Interviewer: The target is a GDSL esterase/lipase from Triticinae.

Target sequence: MGAKLGGDAKLQELLSKSVFLISIGSQDLNPRWNPQPDDQPQGSVIRELAELYVDAVRSLYDMGARKLAIVNTGHIGCMPKRRNYVCDQSLNEITAEFSQALPSFIPSVSSEKAGFSDSIGDFYGFETDIFADPTAFGPTCYMTDDYWFWDTEFITEHAAKLTAAAFYYGPSYYTEPITFKALLEKK

Starting binder: SDELSEEELEELAEEIASMVMKKLFDMMDKIMDKLKKKDGKRAKLAIEMLEMMKMQLKVIVIPPHN

Predicted complex (target, then binder):
Amino acid sequence: MGAKLGGDAKLQELLSKSVFLISIGSQDLNPRWNPQPDDQPQGSVIRELAELYVDAVRSLYDMGARKLAIVNTGHIGCMPKRRNYVCDQSLNEITAEFSQALPSFIPSVSSEKAGFSDSIGDFYGFETDIFADPTAFGPTCYMTDDYWFWDTEFITEHAAKLTAAAFYYGPSYYTEPITFKALLEKK
Amino acid sequence: SDELSEEELEELAEEIASMVMKKLFDMMDKIMDKLKKKDGKRAKLAIEMLEMMKMQLKVIVIPPHN
Repeated sequence: MGAKLGGDAKLQELLSKSVFLISIGSQDLNPRWNPQPDDQPQGSVIRELAELYVDAVRSLYDMGARKLAIVNTGHIGCMPKRRNYVCDQSLNEITAEFSQALPSFIPSVSSEKAGFSDSIGDFYGFETDIFADPTAFGPTCYMTDDYWFWDTEFITEHAAKLTAAAFYYGPSYYTEPITFKALLEKK
Repeated sequence: SDELSEEELEELAEEIASMVMKKLFDMMDKIMDKLKKKDGKRAKLAIEMLEMMKMQLKVIVIPPHN
């Protein structure tokens, strides 16, 4: 890989100016449609999950990356497999806890890394707002596959465009600490 | 001579994204192995969440536009 650029220095220059977009979506996820009777929160599970992002930031930085965009995980417990199933509340709750913890984990690691910038897109929060008031963002596709859920496993192109616009242009509360646009344009 | 064409940059970006994706899969697998040693419903849910995340993981490397 470095040989194509004529050396490691040129590869590191490219990597440091490139945006690394990591999207952990729910496109192939099928909801667990039965609520679990024994839902007990445990903080140590969230700490183990945090290692994923800490290790990812560390590994990307060591590789030469300086710009990281992360899209958090949506309502995977609501992915339709069939229209008659209810959301898996337990799966959504742990996903929400993990997604809400991201702004605590990423900045604490990235602040220790000189020149590293990140933007976290709140897909879980964006979906929450859409589900609460779909007319503000157009019809939800939960009742139709044309709008939000392509099938049992994927979101629609329209939902993806709405999501990209929210993370790129704002409003500012869908990204932290900066928008995807600001991250891309950062020197 | 030392500069890449737009096509070569895209190919390089895809190779880098593939390497990053493999690293993330390995990290997710290690965390799932740790969670499998725990008892409890939340550990099982976290494993299920990570399995679903692996199925949906997408990595895109966007090189600078010159």

Designer: Every structure and outcome here is a computed prediction, with no experimental check.

Interviewer: What does M27E/I31L/K41P do to the starting binder, our reference?

Designer: Binder Met27 rests on target Asp55 and Ala56, Ile31 on target Glu51 and Leu52, and Lys41 grazes target Ser90. Computed binding goes down. Leu31 reaches target Glu48, Leu49 and Leu52, but Glu27 hardly makes contact and Pro41 has no stable partner. An acid near target Asp55, or proline in a helix, could be responsible.

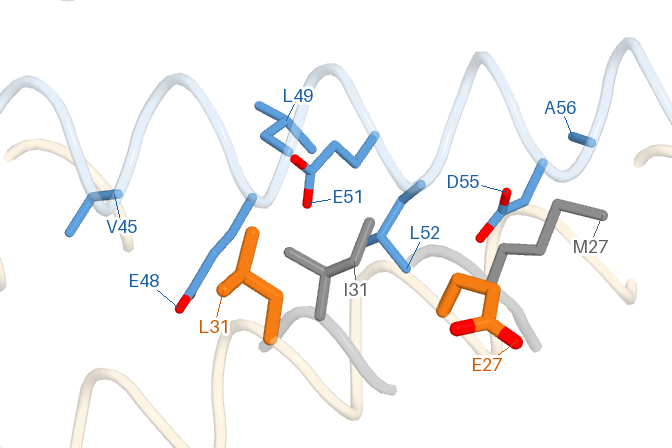
I31L and M27E, with old side chains gray, new ones orange, and target residues including Leu52 and Asp55 blue. The close-ups each come from a single predicted structure, whose polar contacts are dashed; a bond that most other predictions lack is treated as absent in the text.

Interviewer: How about M27Y/K38F/L45I?

Designer: Besides Met27, this replaces Lys38, against target Glu48, and Leu45, against target Ser90 and Ile94. Predicted affinity falls sharply. Ile45 keeps those partners, but Tyr27 trades target Ala56 for Leu52, and Phe38 only brushes target Ser44. Losing a positive charge near target Glu48 may contribute.

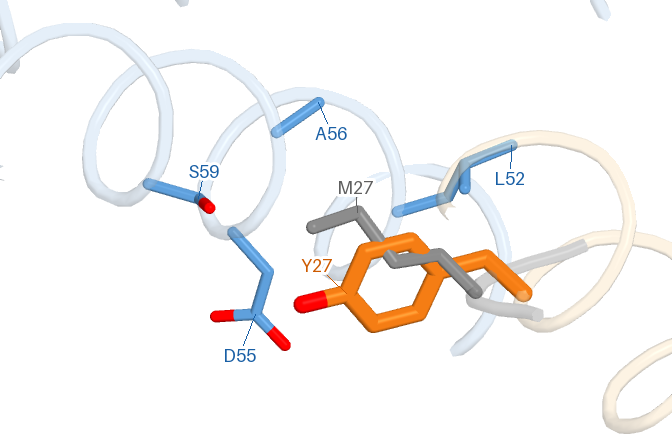
M27Y beside target Leu52, Asp55, Ala56 and Ser59.

Interviewer: And K58F/V59W/P63I/P64Y?

Designer: In the binder's strand, Lys58 pairs its backbone with target Ser23, and Val59 skims target Leu21 and Ile22. The following prolines lie by target Leu14 and Ser18, with Pro64 also on target Lys17. The mutant underperforms badly in silico. It cannot be placed reliably, so I can only suggest that so much added bulk disturbs the strand and tail.

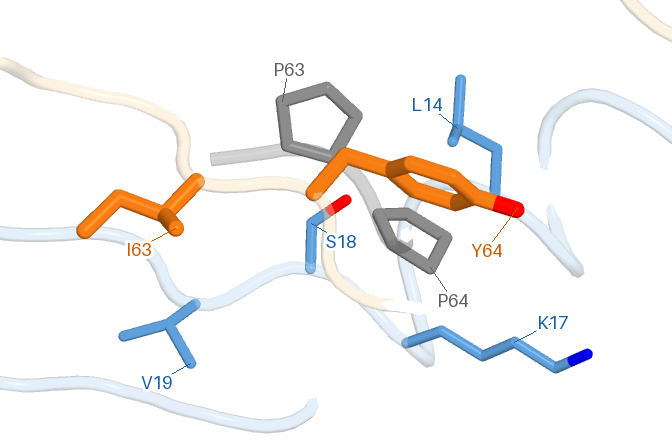
P64Y and P63I near target Leu14, Lys17 and Ser18.

Interviewer: What happens with V20I/K23M/Q56N/P63F?

Designer: In the first helix, Val20 contacts target Phe20, Leu60 and Met63, and Lys23 also meets that methionine. Gln56 hydrogen-bonds to target Glu153's backbone, while Pro63 makes only glancing contact. Predicted affinity rises, and this becomes the reference.

Ile20 fills the same hydrophobic patch with an extra carbon, Met23 lies on target Ser59 and Leu60, and Phe63 covers target Leu14. Asn56 bonds to target Gln27's backbone instead. Fuller nonpolar packing plausibly helps, though no single mutation can take the credit.

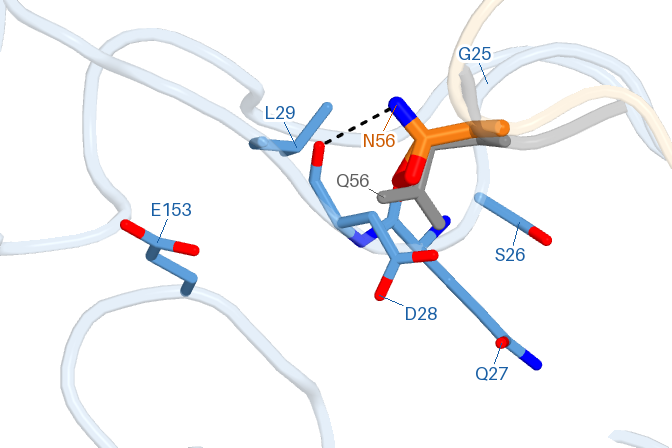
Q56N with target Gly25, Gln27 and Glu153.

Interviewer: From there, what about M28L/D39G/L50I?

Designer: Binder Met28 touches target Leu52, Leu50 touches target Leu49, and Asp39, between the helices, grazes target Gln40. Computed binding goes down. Leu28 moves to target Tyr53, Ile50 keeps its partner, and Gly39 has none. Nearby, binder Leu35 and Lys41 lose contacts, so glycine may loosen the connecting loop.

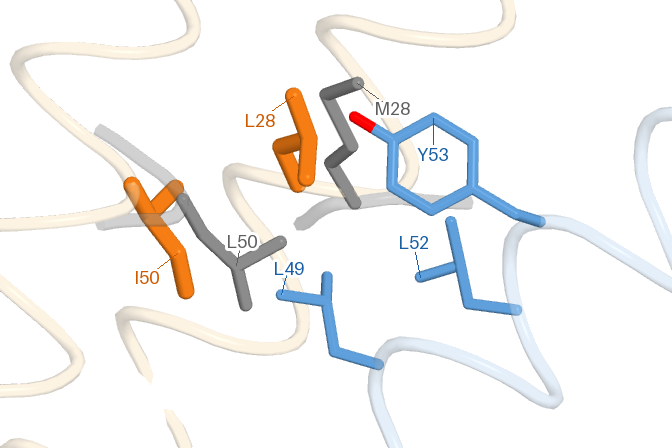
M28L and L50I beside target Leu49, Leu52 and Tyr53.

Interviewer: How does I20M/L35F/R42S fare?

Designer: Ile20 occupies its hydrophobic patch, Leu35 leans on target Glu48, and Arg42, in the second helix, forms a salt bridge with target Glu97. There is a large fall in predicted affinity. Phe35 keeps its neighbour, but Met20 loses target Met63 and Ser42 makes only faint contacts. Serine is short and uncharged, making the missing bridge a likely contributor.

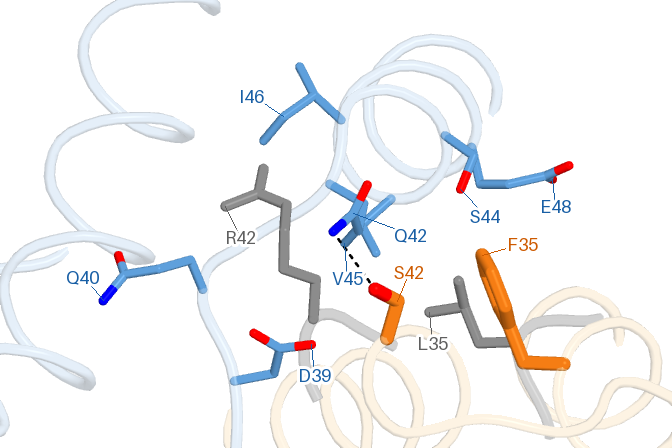
R42S and L35F near target Gln42, Val45 and Glu48.

Interviewer: And L4W/K34N/K58V?

Designer: Binder Leu4 lies on target Lys4 and Leu5, Lys34 bridges to target Glu51, and Lys58 pairs with target Ser23. This one underperforms in silico. Val58 keeps the backbone bond, which needs no particular side chain. The cost more likely comes from Asn34 losing the salt bridge or Trp4 merely brushing target Leu14.

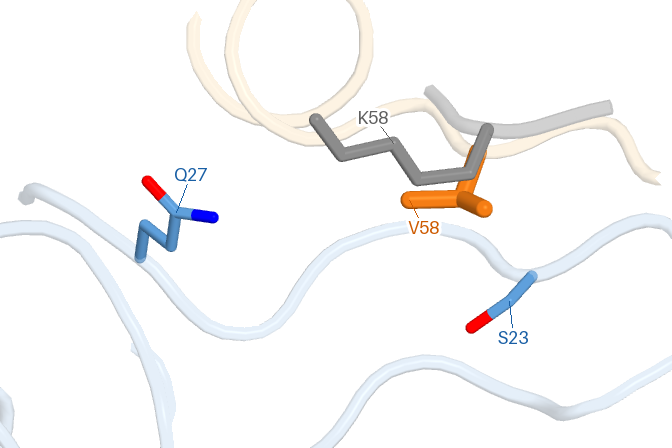
K58V with target Ser23 and Gln27.

Interviewer: What comes of L12I/I20V/G40Y/E48T?

Designer: Leu12 meets target Met1, Ile20 sits in its patch, and Gly40 skims target Asp38. The binder's own Glu48 lies against target Trp33 and Leu91. Computed binding goes down steeply. Ile12 and Tyr40 hold no lasting contact, Thr48 meets target Pro35 instead, and Val20 loses target Phe20. Thinner packing at several sites may add up.

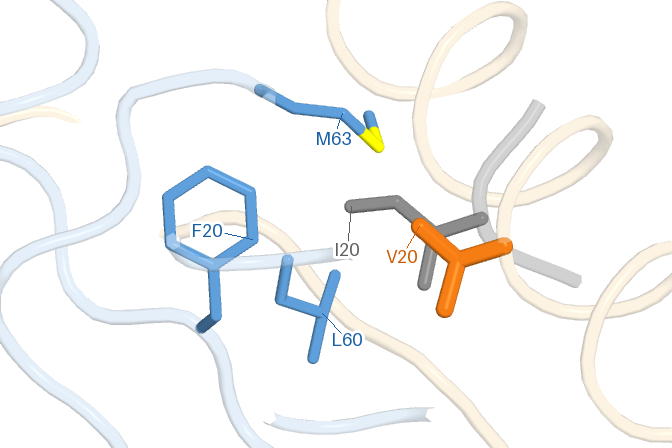
I20V among target Phe20, Leu60 and Met63.

Interviewer: How about L12N/K34I/K58E/P64M?

Designer: The old residues contact, respectively, target Met1, Glu51, Ser23 and the patch of Leu14, Lys17 and Ser18. Predicted affinity falls a long way. No dependable bound arrangement emerges, so contacts cannot explain it. Giving up a nonpolar side chain, a salt bridge and a rigid proline together may be too much.

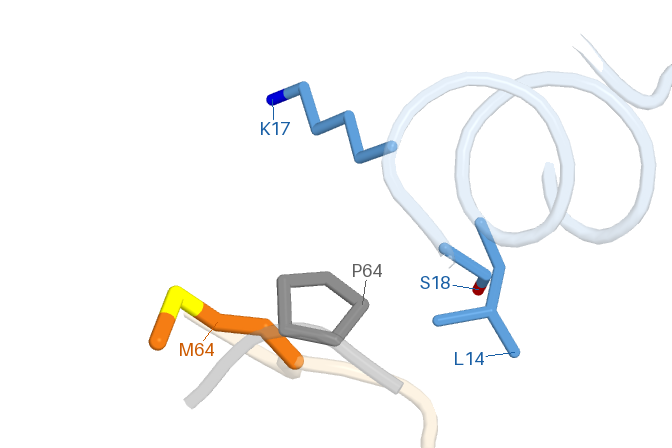
P64M laid onto the reference's pose, near target Leu14, Lys17 and Ser18.

Interviewer: What about A46E/M52D/K58I/I60V?

Designer: In the second helix, Ala46 touches target Leu49, and Met52 touches target Leu29 and Ile76. Lys58 and Ile60 pair with target Ser23 and Leu21. In silico, the mutant underperforms. Both strand bonds survive, while Glu46 shifts to target Val45 and Asp52 scarcely reaches target Ile76. Placing acids against nonpolar surface is probably costly, since they must shed water.

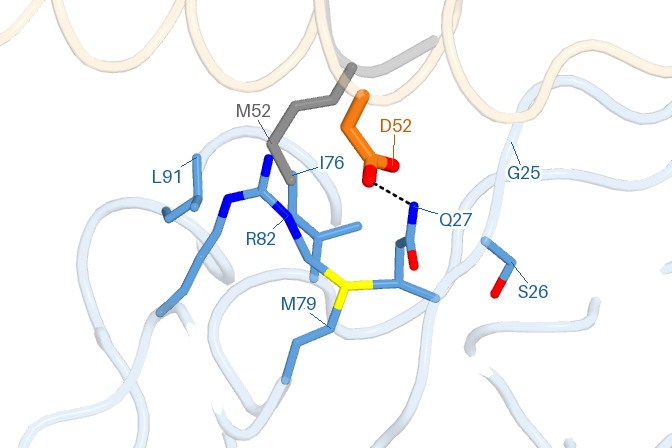
M52D near target Ser26, Gln27 and Ile76.

Interviewer: And I31L/M53Q/I60V?

Designer: Ile31 contacts target Glu48 and Leu52, Met53 lies on target Ile24 and Phe98, and Ile60 pairs with target Leu21. Computed binding goes up, and all three mutations pass into the reference.

Gln53 still touches target Ile24 and adds hydrogen bonds to target Tyr53 and Thr73. Leu31 adds target Leu49, and Val60 preserves the pairing. An amide satisfying those hydroxyls is an attractive explanation, especially as I31L and I60V each appear in an earlier losing mutant. Those carry other mutations too, however, so glutamine's effect is not isolated.

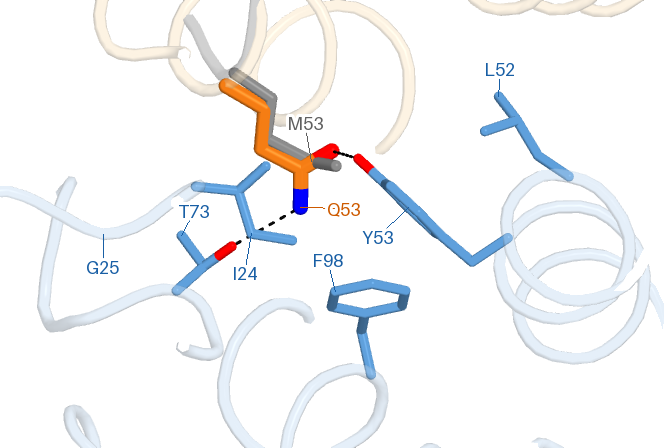
M53Q among target Ile24, Tyr53, Thr73 and Phe98.

Interviewer: What does M28Y/R42Y/L57A do?

Designer: Met28 now rests on target Tyr53, and Leu57 skims the target's strand. Arg42 both bridges to target Glu97 and bonds to target Gln42's backbone. Predicted affinity falls. Tyr28 gains a hydrogen bond to target Tyr53, Tyr42 keeps the backbone bond, and Ala57 makes little contact. Tyrosine cannot replace the salt bridge, which may outweigh the gain.

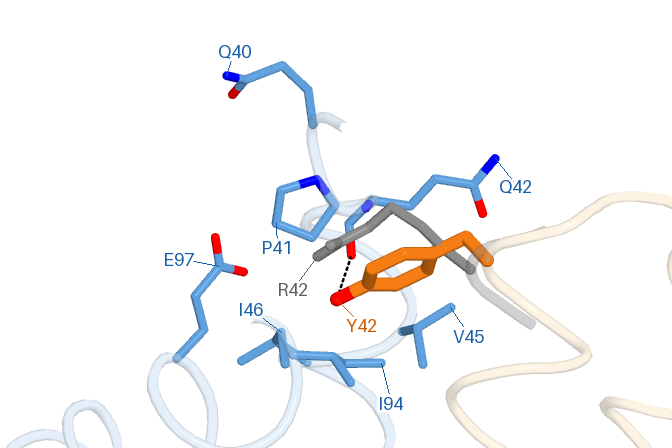
R42Y beside target Pro41, Gln42, Val45 and Glu97.

Interviewer: How does L9F/L12K/Q53R compare?

Designer: Both leucines lightly touch target Leu14, and Gln53 bonds to target Tyr53 and Thr73. The mutant underperforms by a wide margin in silico. Phe9 and Lys12 remain peripheral, while Arg53 keeps target Thr73 but loses target Tyr53 and Ile24, and the binder shifts position. Perhaps a long, charged side chain fits this site poorly.

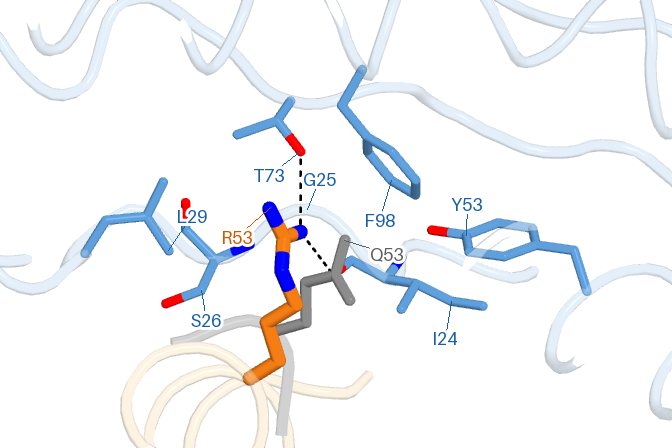
Q53R with target Ile24, Ser26, Tyr53 and Thr73.

Interviewer: And L24I/L57N/I62Y?

Designer: Binder Leu24 sits on target Ile22, Leu57 grazes that same strand, and Ile62 pairs with target Val19. Computed binding goes down. The binder's Ile24 and Tyr62 keep those partners, Tyr62 adds target Leu21, and Asn57 stays loosely engaged. The contacts do not explain the decline.

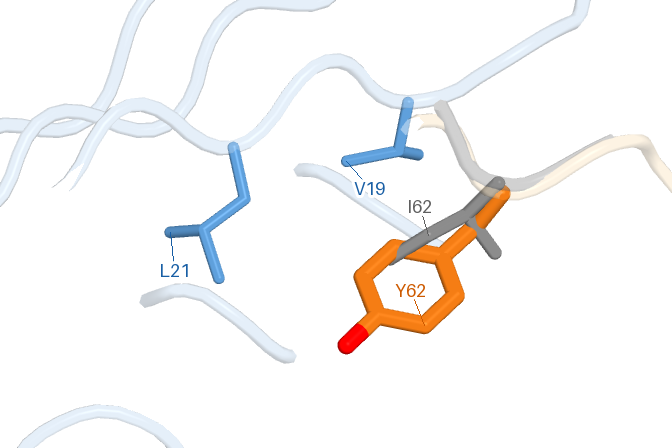
I62Y beside target Val19 and Leu21.

Interviewer: What happens with K41L/F63Y/P64Y?

Designer: Lys41 now bridges to target Asp38, Phe63 covers target Leu14, and Pro64 nestles against target Leu14, Lys17 and Ser18. The result is a fall in predicted affinity. Tyr63 keeps its contact, but Leu41 meets the aspartate without a balancing charge, and Tyr64 moves to target Leu184. Either of those changes could matter.

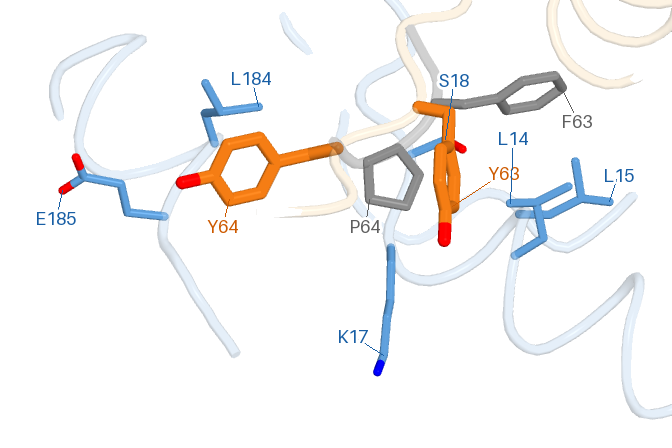
P64Y and F63Y near target Leu14, Lys17, Ser18 and Leu184.

Interviewer: How about K34R/K41D/A46E/M52D?

Designer: The lysines bridge to target Glu48 and Asp38, Ala46 grazes target Val45, Leu49 and Ile94, and Met52 lies on target Ile76 and Met79. Computed binding goes down sharply. Arg34 keeps its bridge, but Asp41 leaves target Asp38, and the binder shifts. Glu46 and Asp52 meet target Val45 and Ile76. I suspect both charge repulsion and, again, acids against nonpolar surface.

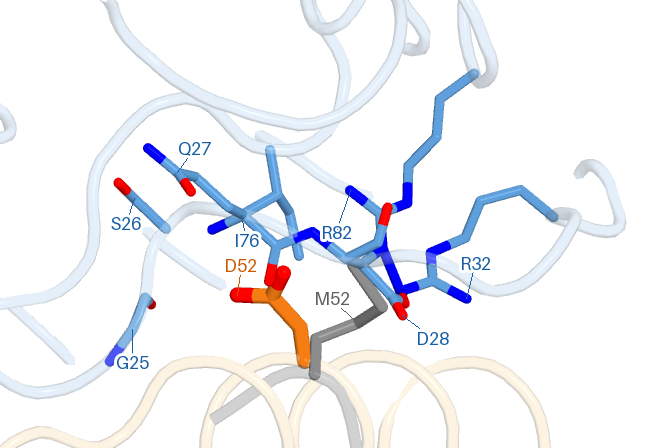
M52D near target Gln27, Ile76 and Arg82.

Interviewer: And L35R/K38R/M49F?

Designer: Leu35 brushes target Glu48, Lys38 bridges to it, and Met49 tucks among target Leu49, Ile76, Thr95 and Phe98. This mutant underperforms heavily in silico. Its placement is too uncertain to read contacts from. A rigid ring may not fit where flexible methionine does, though the arginines could also be responsible.

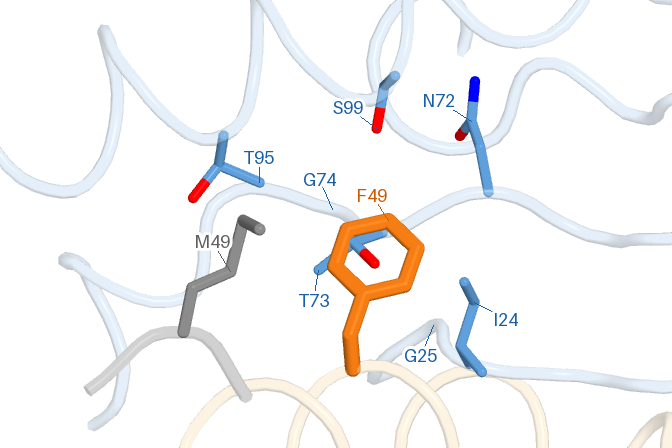
M49F laid onto the reference's pose, near target Ile24, Thr73 and Thr95.

Interviewer: What about M19K/K34R/M52N/Q53M?

Designer: Met19 covers target Met1 and Leu5, Lys34 bridges to target Glu48, Met52 meets target Ile76 and Met79, and Gln53 holds its hydrogen bonds. Predicted affinity falls. Arg34 preserves the bridge, but Lys19 loses target Leu5 and Asn52 trades target Met79 for Leu29. Met53 lies on target Ile24 and Phe98 without the hydrogen bonds, which fits a preference for glutamine without proving it.

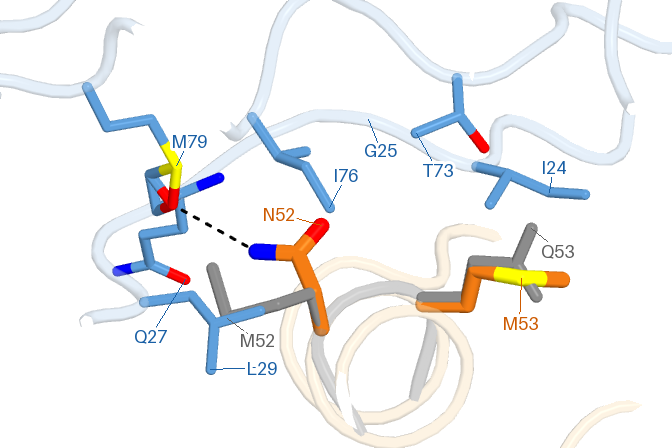
Q53M and M52N among target Ile24, Thr73, Ile76 and Met79.

Interviewer: Which design comes out best overall?

Designer: The one carrying V20I/K23M/I31L/M53Q/Q56N/I60V/P63F. It far outperforms the start in silico, with a confidently predicted interface.

Its sequence: SDELSEEELEELAEEIASMIMKMLFDMMDKLMDKLKKKDGKRAKLAIEMLEMQKMNLKVVVIFPHN

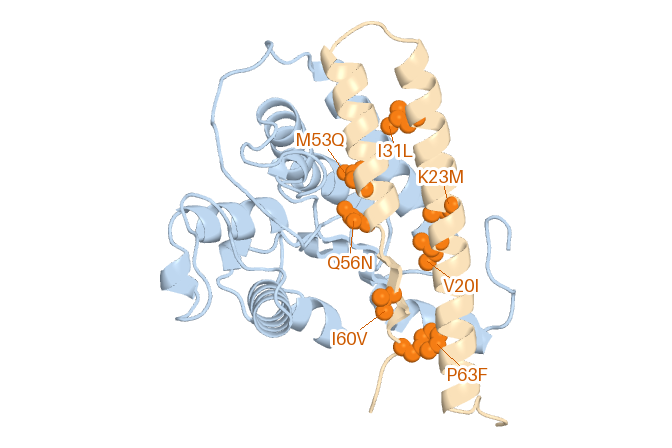
The final complex, with the target pale blue, the binder pale orange and side chains that differ from the start as orange spheres.

Interviewer: What does this target want from a binder?

Designer: The predictions favor two helices with largely nonpolar contact faces, plus a paired strand, although grouped mutations make each preference an inference. In the first helix, Ile20 fills the patch of target Phe20, Leu60 and Met63, while binder Met23, Met27 and Leu31 follow the target helix from Glu48 to Ser59. In the second, flexible Met49 and Met52 cover target Ile76, and Gln53 offers a neutral amide to target Tyr53 and Thr73.

Around the connecting loop, they favor positive charge: binder positions 34 and 38 facing target Glu48, Lys41 facing target Asp38, and Arg42 facing target Glu97. Binder positions 58, 60 and 62 pair with target Ser23, Leu21 and Val19 through backbone bonds that survive several side-chain changes, and Phe63 and Pro64 settle on target Leu14.

They argue against acids at binder positions 27, 41, 46 and 52, arginine at 53, an aromatic ring at 49, removing the salt bridges, and replacing Pro64.